Client: My target is MftE, a putative creatinine amidohydrolase family protein of the mycofactocin system in Actinomycetota: MPERPDQHPLDDSARLVDRTWPTVGTPFLLVPVGATEQHGPHLPLDVDATIAQTVADRLAARSRDRGDDAVVAPLIAFGSSGEHQDFPGTLSIGTAALQLMLIELGRSASSWAPRVVFVNAHGGNLDALVASVRVLRSEGRDAAWLPCAADDGGRHDAHAGYDETSIMAHLRAPAIRFDRFEPGATDPITALLPRLRTGGVRAVSPNGVLGDPRGASAEAGEQLLATIVDAAWRRLTGVVADDGRLVPAAGDRGGTDD

My starting minibinder has 90 residues: MSLKERLREIAKSNGADEAIDEMVEVVVEELEEIKKNGNLTPFSTIDLLEEMFDVAEEYGFDPEEAMELVMERLDDDLRDEVIEFLDMMI

Co-folded model of the target and the binder:
Amino acid sequence: MPERPDQHPLDDSARLVDRTWPTVGTPFLLVPVGATEQHGPHLPLDVDATIAQTVADRLAARSRDRGDDAVVAPLIAFGSSGEHQDFPGTLSIGTAALQLMLIELGRSASSWAPRVVFVNAHGGNLDALVASVRVLRSEGRDAAWLPCAADDGGRHDAHAGYDETSIMAHLRAPAIRFDRFEPGATDPITALLPRLRTGGVRAVSPNGVLGDPRGASAEAGEQLLATIVDAAWRRLTGVVADDGRLVPAAGDRGGTDD
Amino acid sequence: MSLKERLREIAKSNGADEAIDEMVEVVVEELEEIKKNGNLTPFSTIDLLEEMFDVAEEYGFDPEEAMELVMERLDDDLRDEVIEFLDMMI
Repeated sequence: MPERPDQHPLDDSARLVDRTWPTVGTPFLLVPVGATEQHGPHLPLDVDATIAQTVADRLAARSRDRGDDAVVAPLIAFGSSGEHQDFPGTLSIGTAALQLMLIELGRSASSWAPRVVFVNAHGGNLDALVASVRVLRSEGRDAAWLPCAADDGGRHDAHAGYDETSIMAHLRAPAIRFDRFEPGATDPITALLPRLRTGGVRAVSPNGVLGDPRGASAEAGEQLLATIVDAAWRRLTGVVADDGRLVPAAGDRGGTDD
Repeated sequence: MSLKERLREIAKSNGADEAIDEMVEVVVEELEEIKKNGNLTPFSTIDLLEEMFDVAEEYGFDPEEAMELVMERLDDDLRDEVIEFLDMMI
């Protein structure tokens, strides 16, 4: 058996696009799903894309540290963001187009990847994700999705507030307009949901913020992102629920096996 | 009879205050039943709530009031679960 490795440094990359076709192998695939949408006057339009990419990258790194070949697909930078469409800069492709894209991408990936996991950072994408994963699984493909969300009940706000601003202060501080922090709609999500459904974000919050970015910090963002990645890891290594969502295995928090 | 059809019958048959209370009671019971059967997911939760919102809008009732009443009447564990699922979808 010839054992001479003629490897290029990128042949083993965690980013799919850095490999060439003979060296792709049979990795499982993480597909970051973000959006291009308003995040208040202080954050760039790619917050969800940034978070999805970062979480997917860290999940791939953890998988590879334990000997599993995992790669990250090109970011899906356009999502279903119709609730933000009244704000300039939002680029929504709508639920129907996103659903078709995810289905066809999953079909294509399944021809060579034994598993495809959509790593989603935007709530507006969920209808498309659930529907597309259901189709893919009905076709016998190992497809699933997981959210970029903590599972400890520590959420502060729904959109462009303390949490996302802190994460972005950690990841991309130069992109933040620190002099533009203003609170938006600070009502509980349960009070906001019916209004968001009928009027979109602009009707509820003229500045586009659902929460309050004041007090956000890079330190808080680093901690929250670590919590989100840990929760995503427990989901990735857990089981697939009936709706295609990855959930932690029973007793995940207890760690009885050491 | 579908959940939406049940809610429509309530909306047709009652004064506004009584209709909202009865609709809310039915929605709480359905959430409890879905949880009992192991079928409570982000999708089933949102789908159920949207049926309530659709009927409320159709008959001119305040969906924010209905949502508030649902959340008040859920037990603490179910309320927390519903909030967690809503957080995923926003």

Where does it sit?

Consultant: Mainly against the target helix bearing Ile189, Thr190, Leu193, Pro194, Arg195 and Arg197, with further contacts near Leu126 and Arg245. Any residue numbered above 90 is the target's. All structures and outcomes here are predicted rather than measured, and real binding may differ.

Client: Binder Glu84 grazes target Asp151. How does arginine in place of Glu84 stack up against the start?

Consultant: Roughly level in predicted binding, so the start remains the running best. Arginine also only grazes Asp151, probably too lightly for charge to matter.

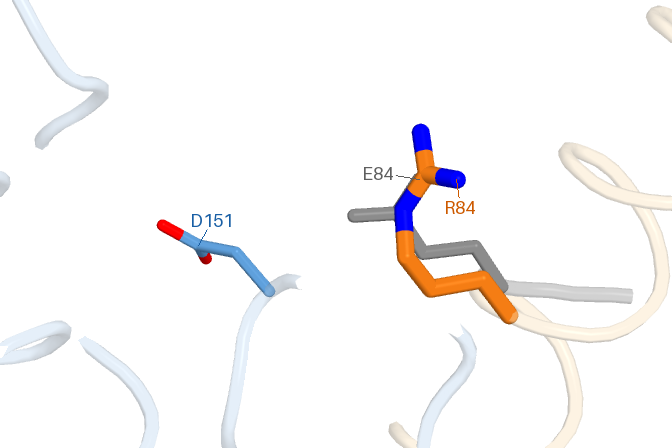
Arginine (orange) in place of Glu84 (gray), with target Asp151 (blue). These views use one predicted model apiece and draw its polar contacts as dashes; the text goes by what most predictions agree on, which may be fewer bonds.

Client: Met89 rests on target Leu126. Could leucine in place of Met89 boost binding?

Consultant: No, predicted binding stays level, so methionine stays. Leucine makes the same hydrophobic contact.

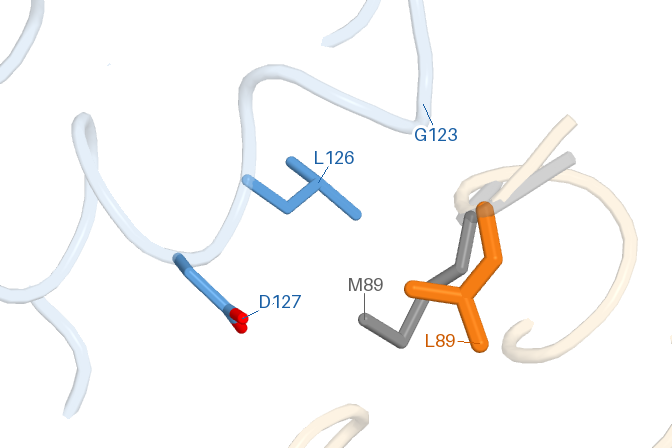
Leucine in place of Met89, with target Gly123, Leu126 and Asp127.

Client: Pro63 and Glu64 touch target Pro194, and Glu64 forms a salt bridge with Arg195. Rate glutamine in place of Pro63 with aspartate in place of Glu64.

Consultant: Neutral in the model, and not kept. Gln63 still meets Pro194, while the shorter Asp64 loses the bridge. A new backbone hydrogen bond between Met88 and target Gly123 may compensate.

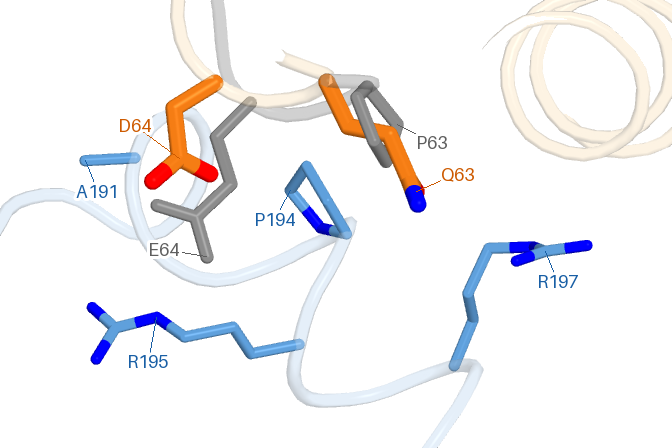
Glutamine in place of Pro63 and aspartate in place of Glu64, with target Pro194 and Arg195.

Client: Ile83 grazes target Thr190, Leu86 meets Leu193, and Ile90 meets Ala158 and Ile189. Does valine in place of both Ile83 and Ile90, with arginine in place of Leu86, leave affinity intact?

Consultant: No, predicted affinity drops, and the mutant is set aside. It cannot be placed reliably on the target. A charge against hydrophobic Leu193 is a plausible cause, though not an isolated one.

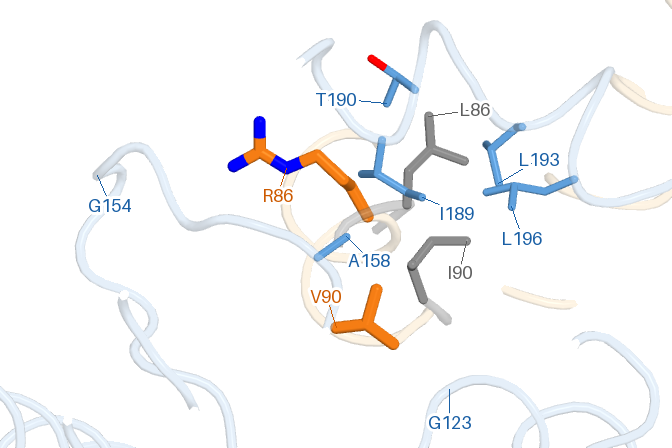
Arginine in place of Leu86 and valine in place of Ile90, with target Ala158, Ile189 and Leu193.

Client: Ile46 has no lasting contact, and Glu57 pairs with target Arg197. Classify leucine in place of Ile46 with arginine in place of Glu57.

Consultant: Affinity-enhancing by prediction, making this the running best. Leu46 lies against Leu193 and Arg197; Arg57 hydrogen-bonds to Pro194's backbone and touches Thr198. Arg197 now pairs with Glu50, leaving Asp54 and Phe53. Either substitution could be responsible.

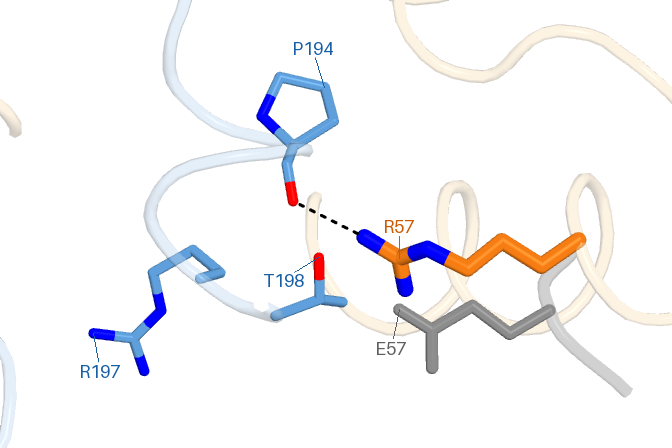
Arginine in place of Glu57, with target Pro194, Arg197 and Thr198.

Client: Glu50 bridges to target Arg197, and Glu64 to Arg195. How's binding affected by aspartate in place of Glu50 and tryptophan in place of Glu64?

Consultant: Very negatively in the model, so neither is kept. No dependable arrangement emerges. Bulky, uncharged tryptophan may fit poorly beside Arg195, but the two effects aren't separated.

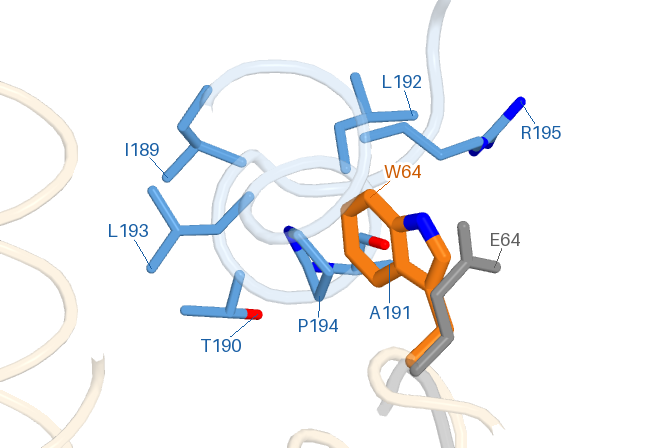
Tryptophan in place of Glu64, laid onto the earlier pose, with target Pro194 and Arg195.

Client: Ile90 now touches target Ile189. How does valine in place of Ile90, alone, compare with the running best?

Consultant: Roughly level, as computed, and not adopted. Valine touches Ala158 and Ile189, so a smaller branched side chain seems adequate. That points to position 83 or 86 for the earlier triple mutant's decline.

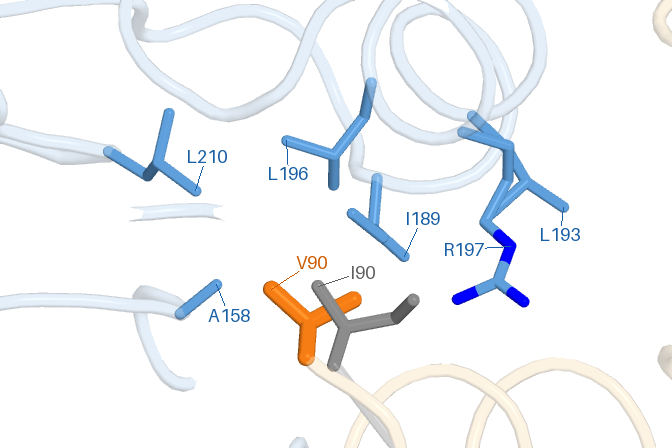
Valine in place of Ile90, with target Ala158 and Ile189.

Client: Loop residue Asn39 brushes target Asp242. Could arginine in place of Asn39 strengthen binding?

Consultant: Yes, it is predicted to, and it joins the running best. Arg39 makes no lasting contact, so contacts don't explain the gain. Longer-range attraction to Asp242 and Asp243 is one possibility.

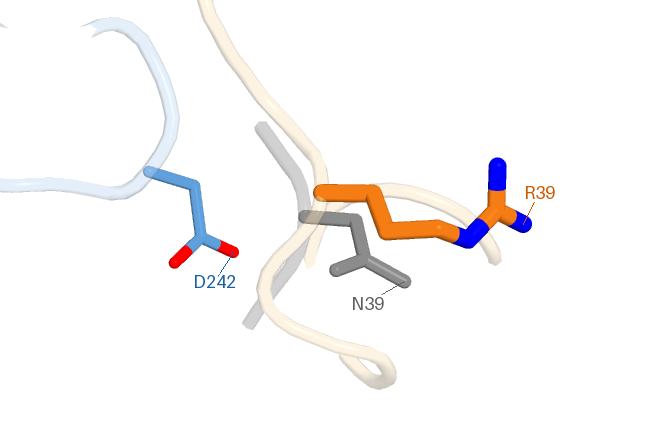
Arginine in place of Asn39, with target Asp242.

Client: Thr41 touches target Asp243, while Glu50 and Glu64 hold their salt bridges. Rate asparagine in place of Thr41, arginine in place of Glu50 and aspartate in place of Glu64.

Consultant: Together they hurt predicted binding badly and are dropped. The binder's placement becomes uncertain. Arg50 probably repels Arg197, though the other substitutions may contribute.

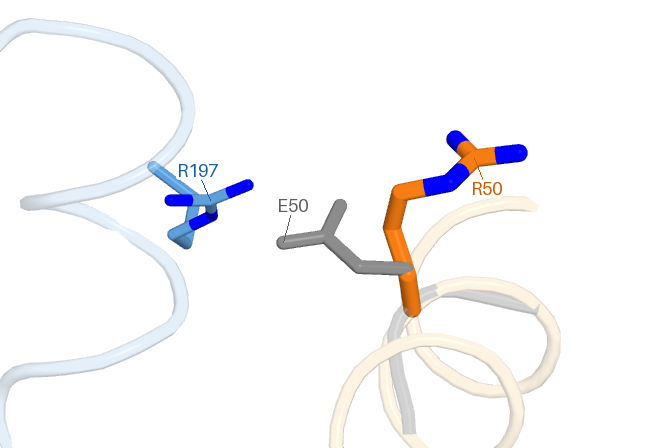
Arginine in place of Glu50, laid onto the earlier pose, with target Arg197.

Client: Leu86, in the last helix, rests on target Leu193. Does isoleucine in place of Leu86 preserve affinity?

Consultant: Predicted affinity actually increases, and the substitution is kept. Ile86 reaches both Ile189 and Leu193, so branching nearer the backbone seems to suit this hydrophobic patch.

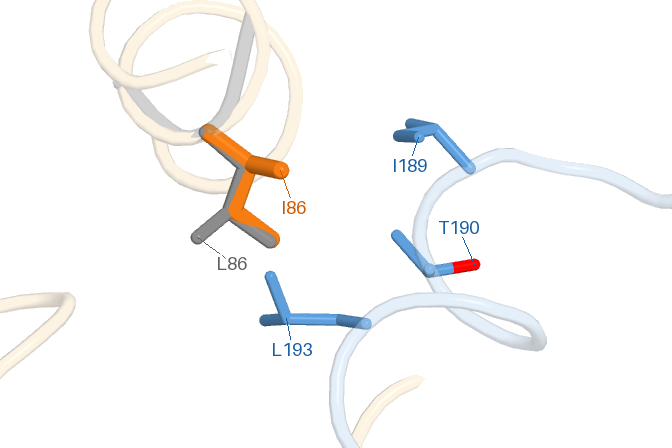
Isoleucine in place of Leu86, with target Ile189, Thr190 and Leu193.

Client: Phe85 and Met88 lean on target Arg245, and Met88 also on Pro147. Classify tryptophan in place of Phe85 with threonine in place of Met88.

Consultant: Strongly affinity-reducing in the model, and discarded. Trp85 retains Arg245, but Thr88 touches Leu126 instead of Pro147 and Arg245. Losing methionine's reach may be costly, as may the larger ring.

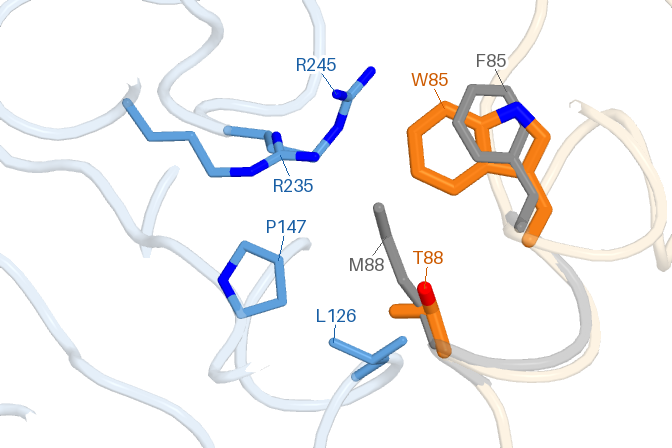
Tryptophan in place of Phe85 and threonine in place of Met88, with target Leu126, Pro147 and Arg245.

Client: Phe53 covers target Leu193 and Pro194, and Met67 meets Thr190. How's binding affected by tryptophan in place of both Phe53 and Met67?

Consultant: Predicted binding falls sharply, so the running best stands. Both keep their partners, but the binder shifts. Despite some new contacts, Thr41 leaves Asp243, Pro42 leaves Arg245, and Arg57 loses its hydrogen bond. The rings together probably overcrowd the interface.

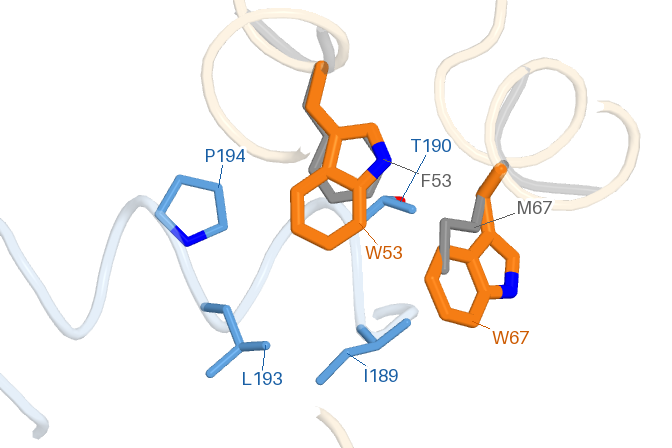
Tryptophan in place of Phe53 and Met67, the old binder laid onto the new pose, with target Thr190, Leu193 and Pro194.

Client: Asp87 touches target Arg155, and Met89 touches Leu126. How does lysine in place of Asp87 with alanine in place of Met89 stack up?

Consultant: Ahead in predicted binding, becoming the running best. Lys87 hydrogen-bonds to His156's backbone and meets Ile189. Ala89 only skims the target, perhaps making room for a new backbone hydrogen bond between Ile90 and Gly123. Glu84 loses a salt bridge to Arg235. Neither substitution earns sole credit.

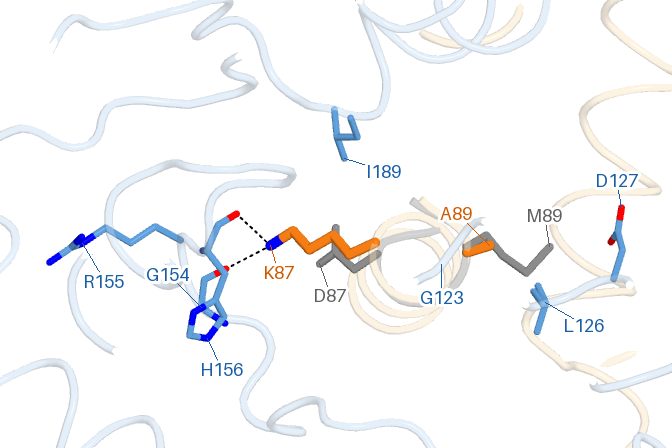
Lysine in place of Asp87 and alanine in place of Met89, with target Gly123, Leu126, His156 and Ile189.

Client: Ser13, in the first helix, has no regular target partner. Could alanine in place of Ser13 boost binding?

Consultant: No, binding is expected to stay level, and serine remains. Alanine finds no partner either.

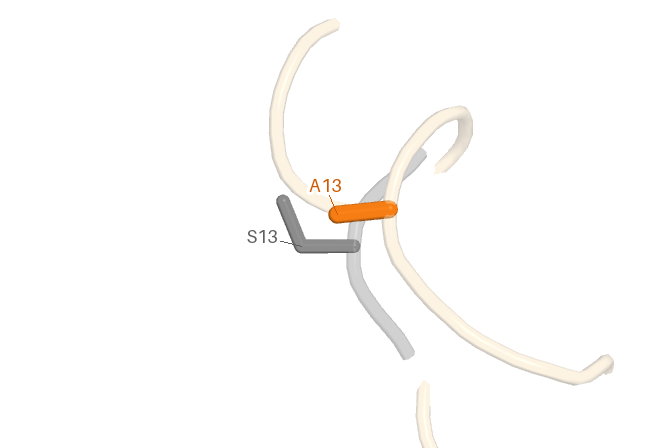
Alanine in place of Ser13, with no target residue close enough to draw.

Client: Ser44 also lacks a lasting contact. Does arginine in place of Ser44 help, hurt or neither?

Consultant: Neither, by prediction, so it isn't adopted here. Arg44 doesn't settle against the target, though Lys87 gains a hydrogen bond to Arg155's backbone.

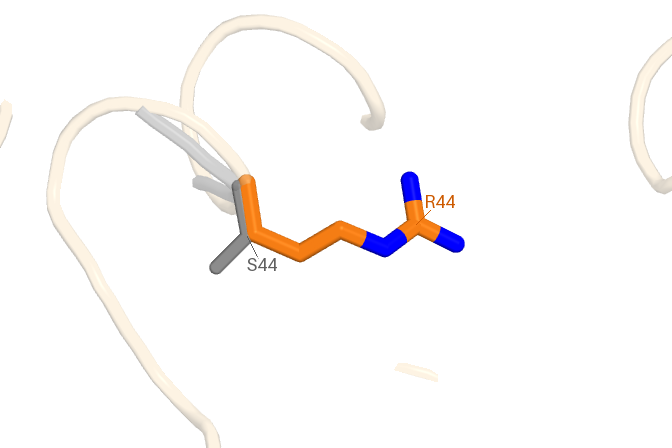
Arginine in place of Ser44, with no target residue close enough to draw.

Client: Leu49 grazes target Leu193. Does threonine in place of Leu49 leave affinity intact?

Consultant: No, modelled affinity drops, so leucine stays. Thr49 still grazes Leu193, while Ile90 gains Leu196 but loses its bond to Gly123. Polar threonine, a poorer helix former, may unsettle the binder's own packing.

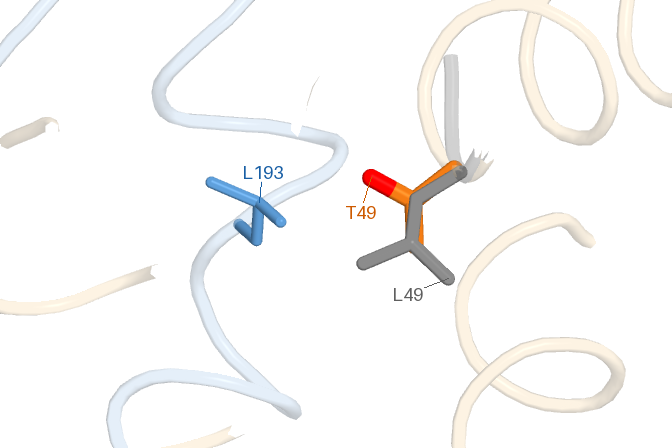
Threonine in place of Leu49, with target Leu193.

Client: Phe43 touches target Val130, Ser44 has no partner, and Glu50 lies along Arg197 in a salt bridge. Classify valine in place of Phe43, arginine in place of Ser44 and aspartate in place of Glu50.

Consultant: Affinity-enhancing as computed, and all are kept. Val43 meets Leu126, Asp50 retains the bridge, and Arg44 pairs with Asp242 despite nearby Arg134. Since Arg44 alone is neutral, any benefit from it probably depends on its companions. Asp50's acceptance here also suggests that Trp64 causes their earlier joint decline.

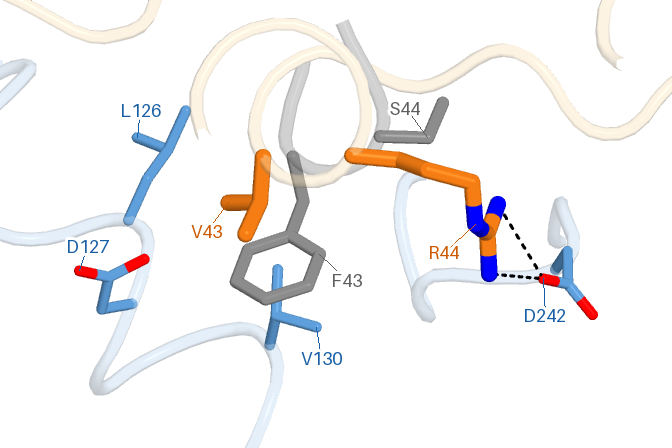
Valine in place of Phe43 and arginine in place of Ser44, with target Leu126, Val130 and Asp242.

Client: Which design is best overall?

Consultant: That last mutant, predicted to bind far better than the start, with a confidently modelled interface. It carries Arg39, Val43, Arg44, Leu46, Asp50, Arg57, Ile86, Lys87 and Ala89: MSLKERLREIAKSNGADEAIDEMVEVVVEELEEIKKNGRLTPVRTLDLLDEMFDVAREYGFDPEEAMELVMERLDDDLRDEVIEFIKMAI

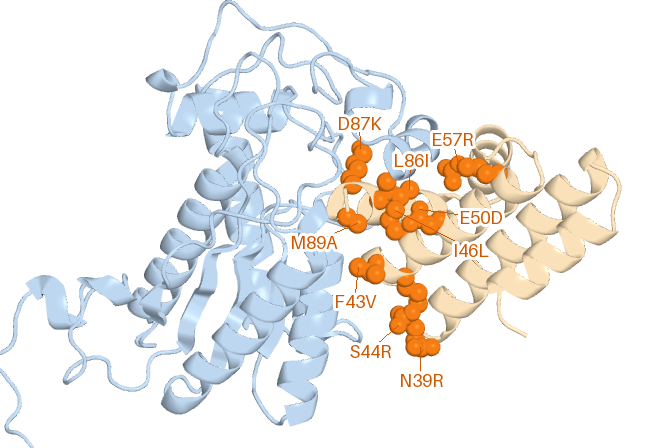
The final complex, target pale blue and binder pale orange, with substituted side chains as orange spheres.

Client: What does this target want from a binder?

Consultant: The predictions favor hydrophobic cover over target Ile189, Thr190, Leu193 and Pro194, supplied by binder Leu46, Phe53, Met67, Met71, Ile86 and isoleucine or valine at 90, plus Met88 reaching Pro147. Around that, they favor an acid at 50 facing Arg197, and retain Glu64 facing Arg195. Arg39 helps by itself, while Arg57, Lys87 with Ala89, and Val43 with Arg44 are favored only as parts of combinations.

They disfavor threonine at 49 and, judging from combined mutants, arginine at 50 or 86, tryptophan at 64, paired tryptophans at 53 and 67, and tryptophan at 85 with threonine at 88.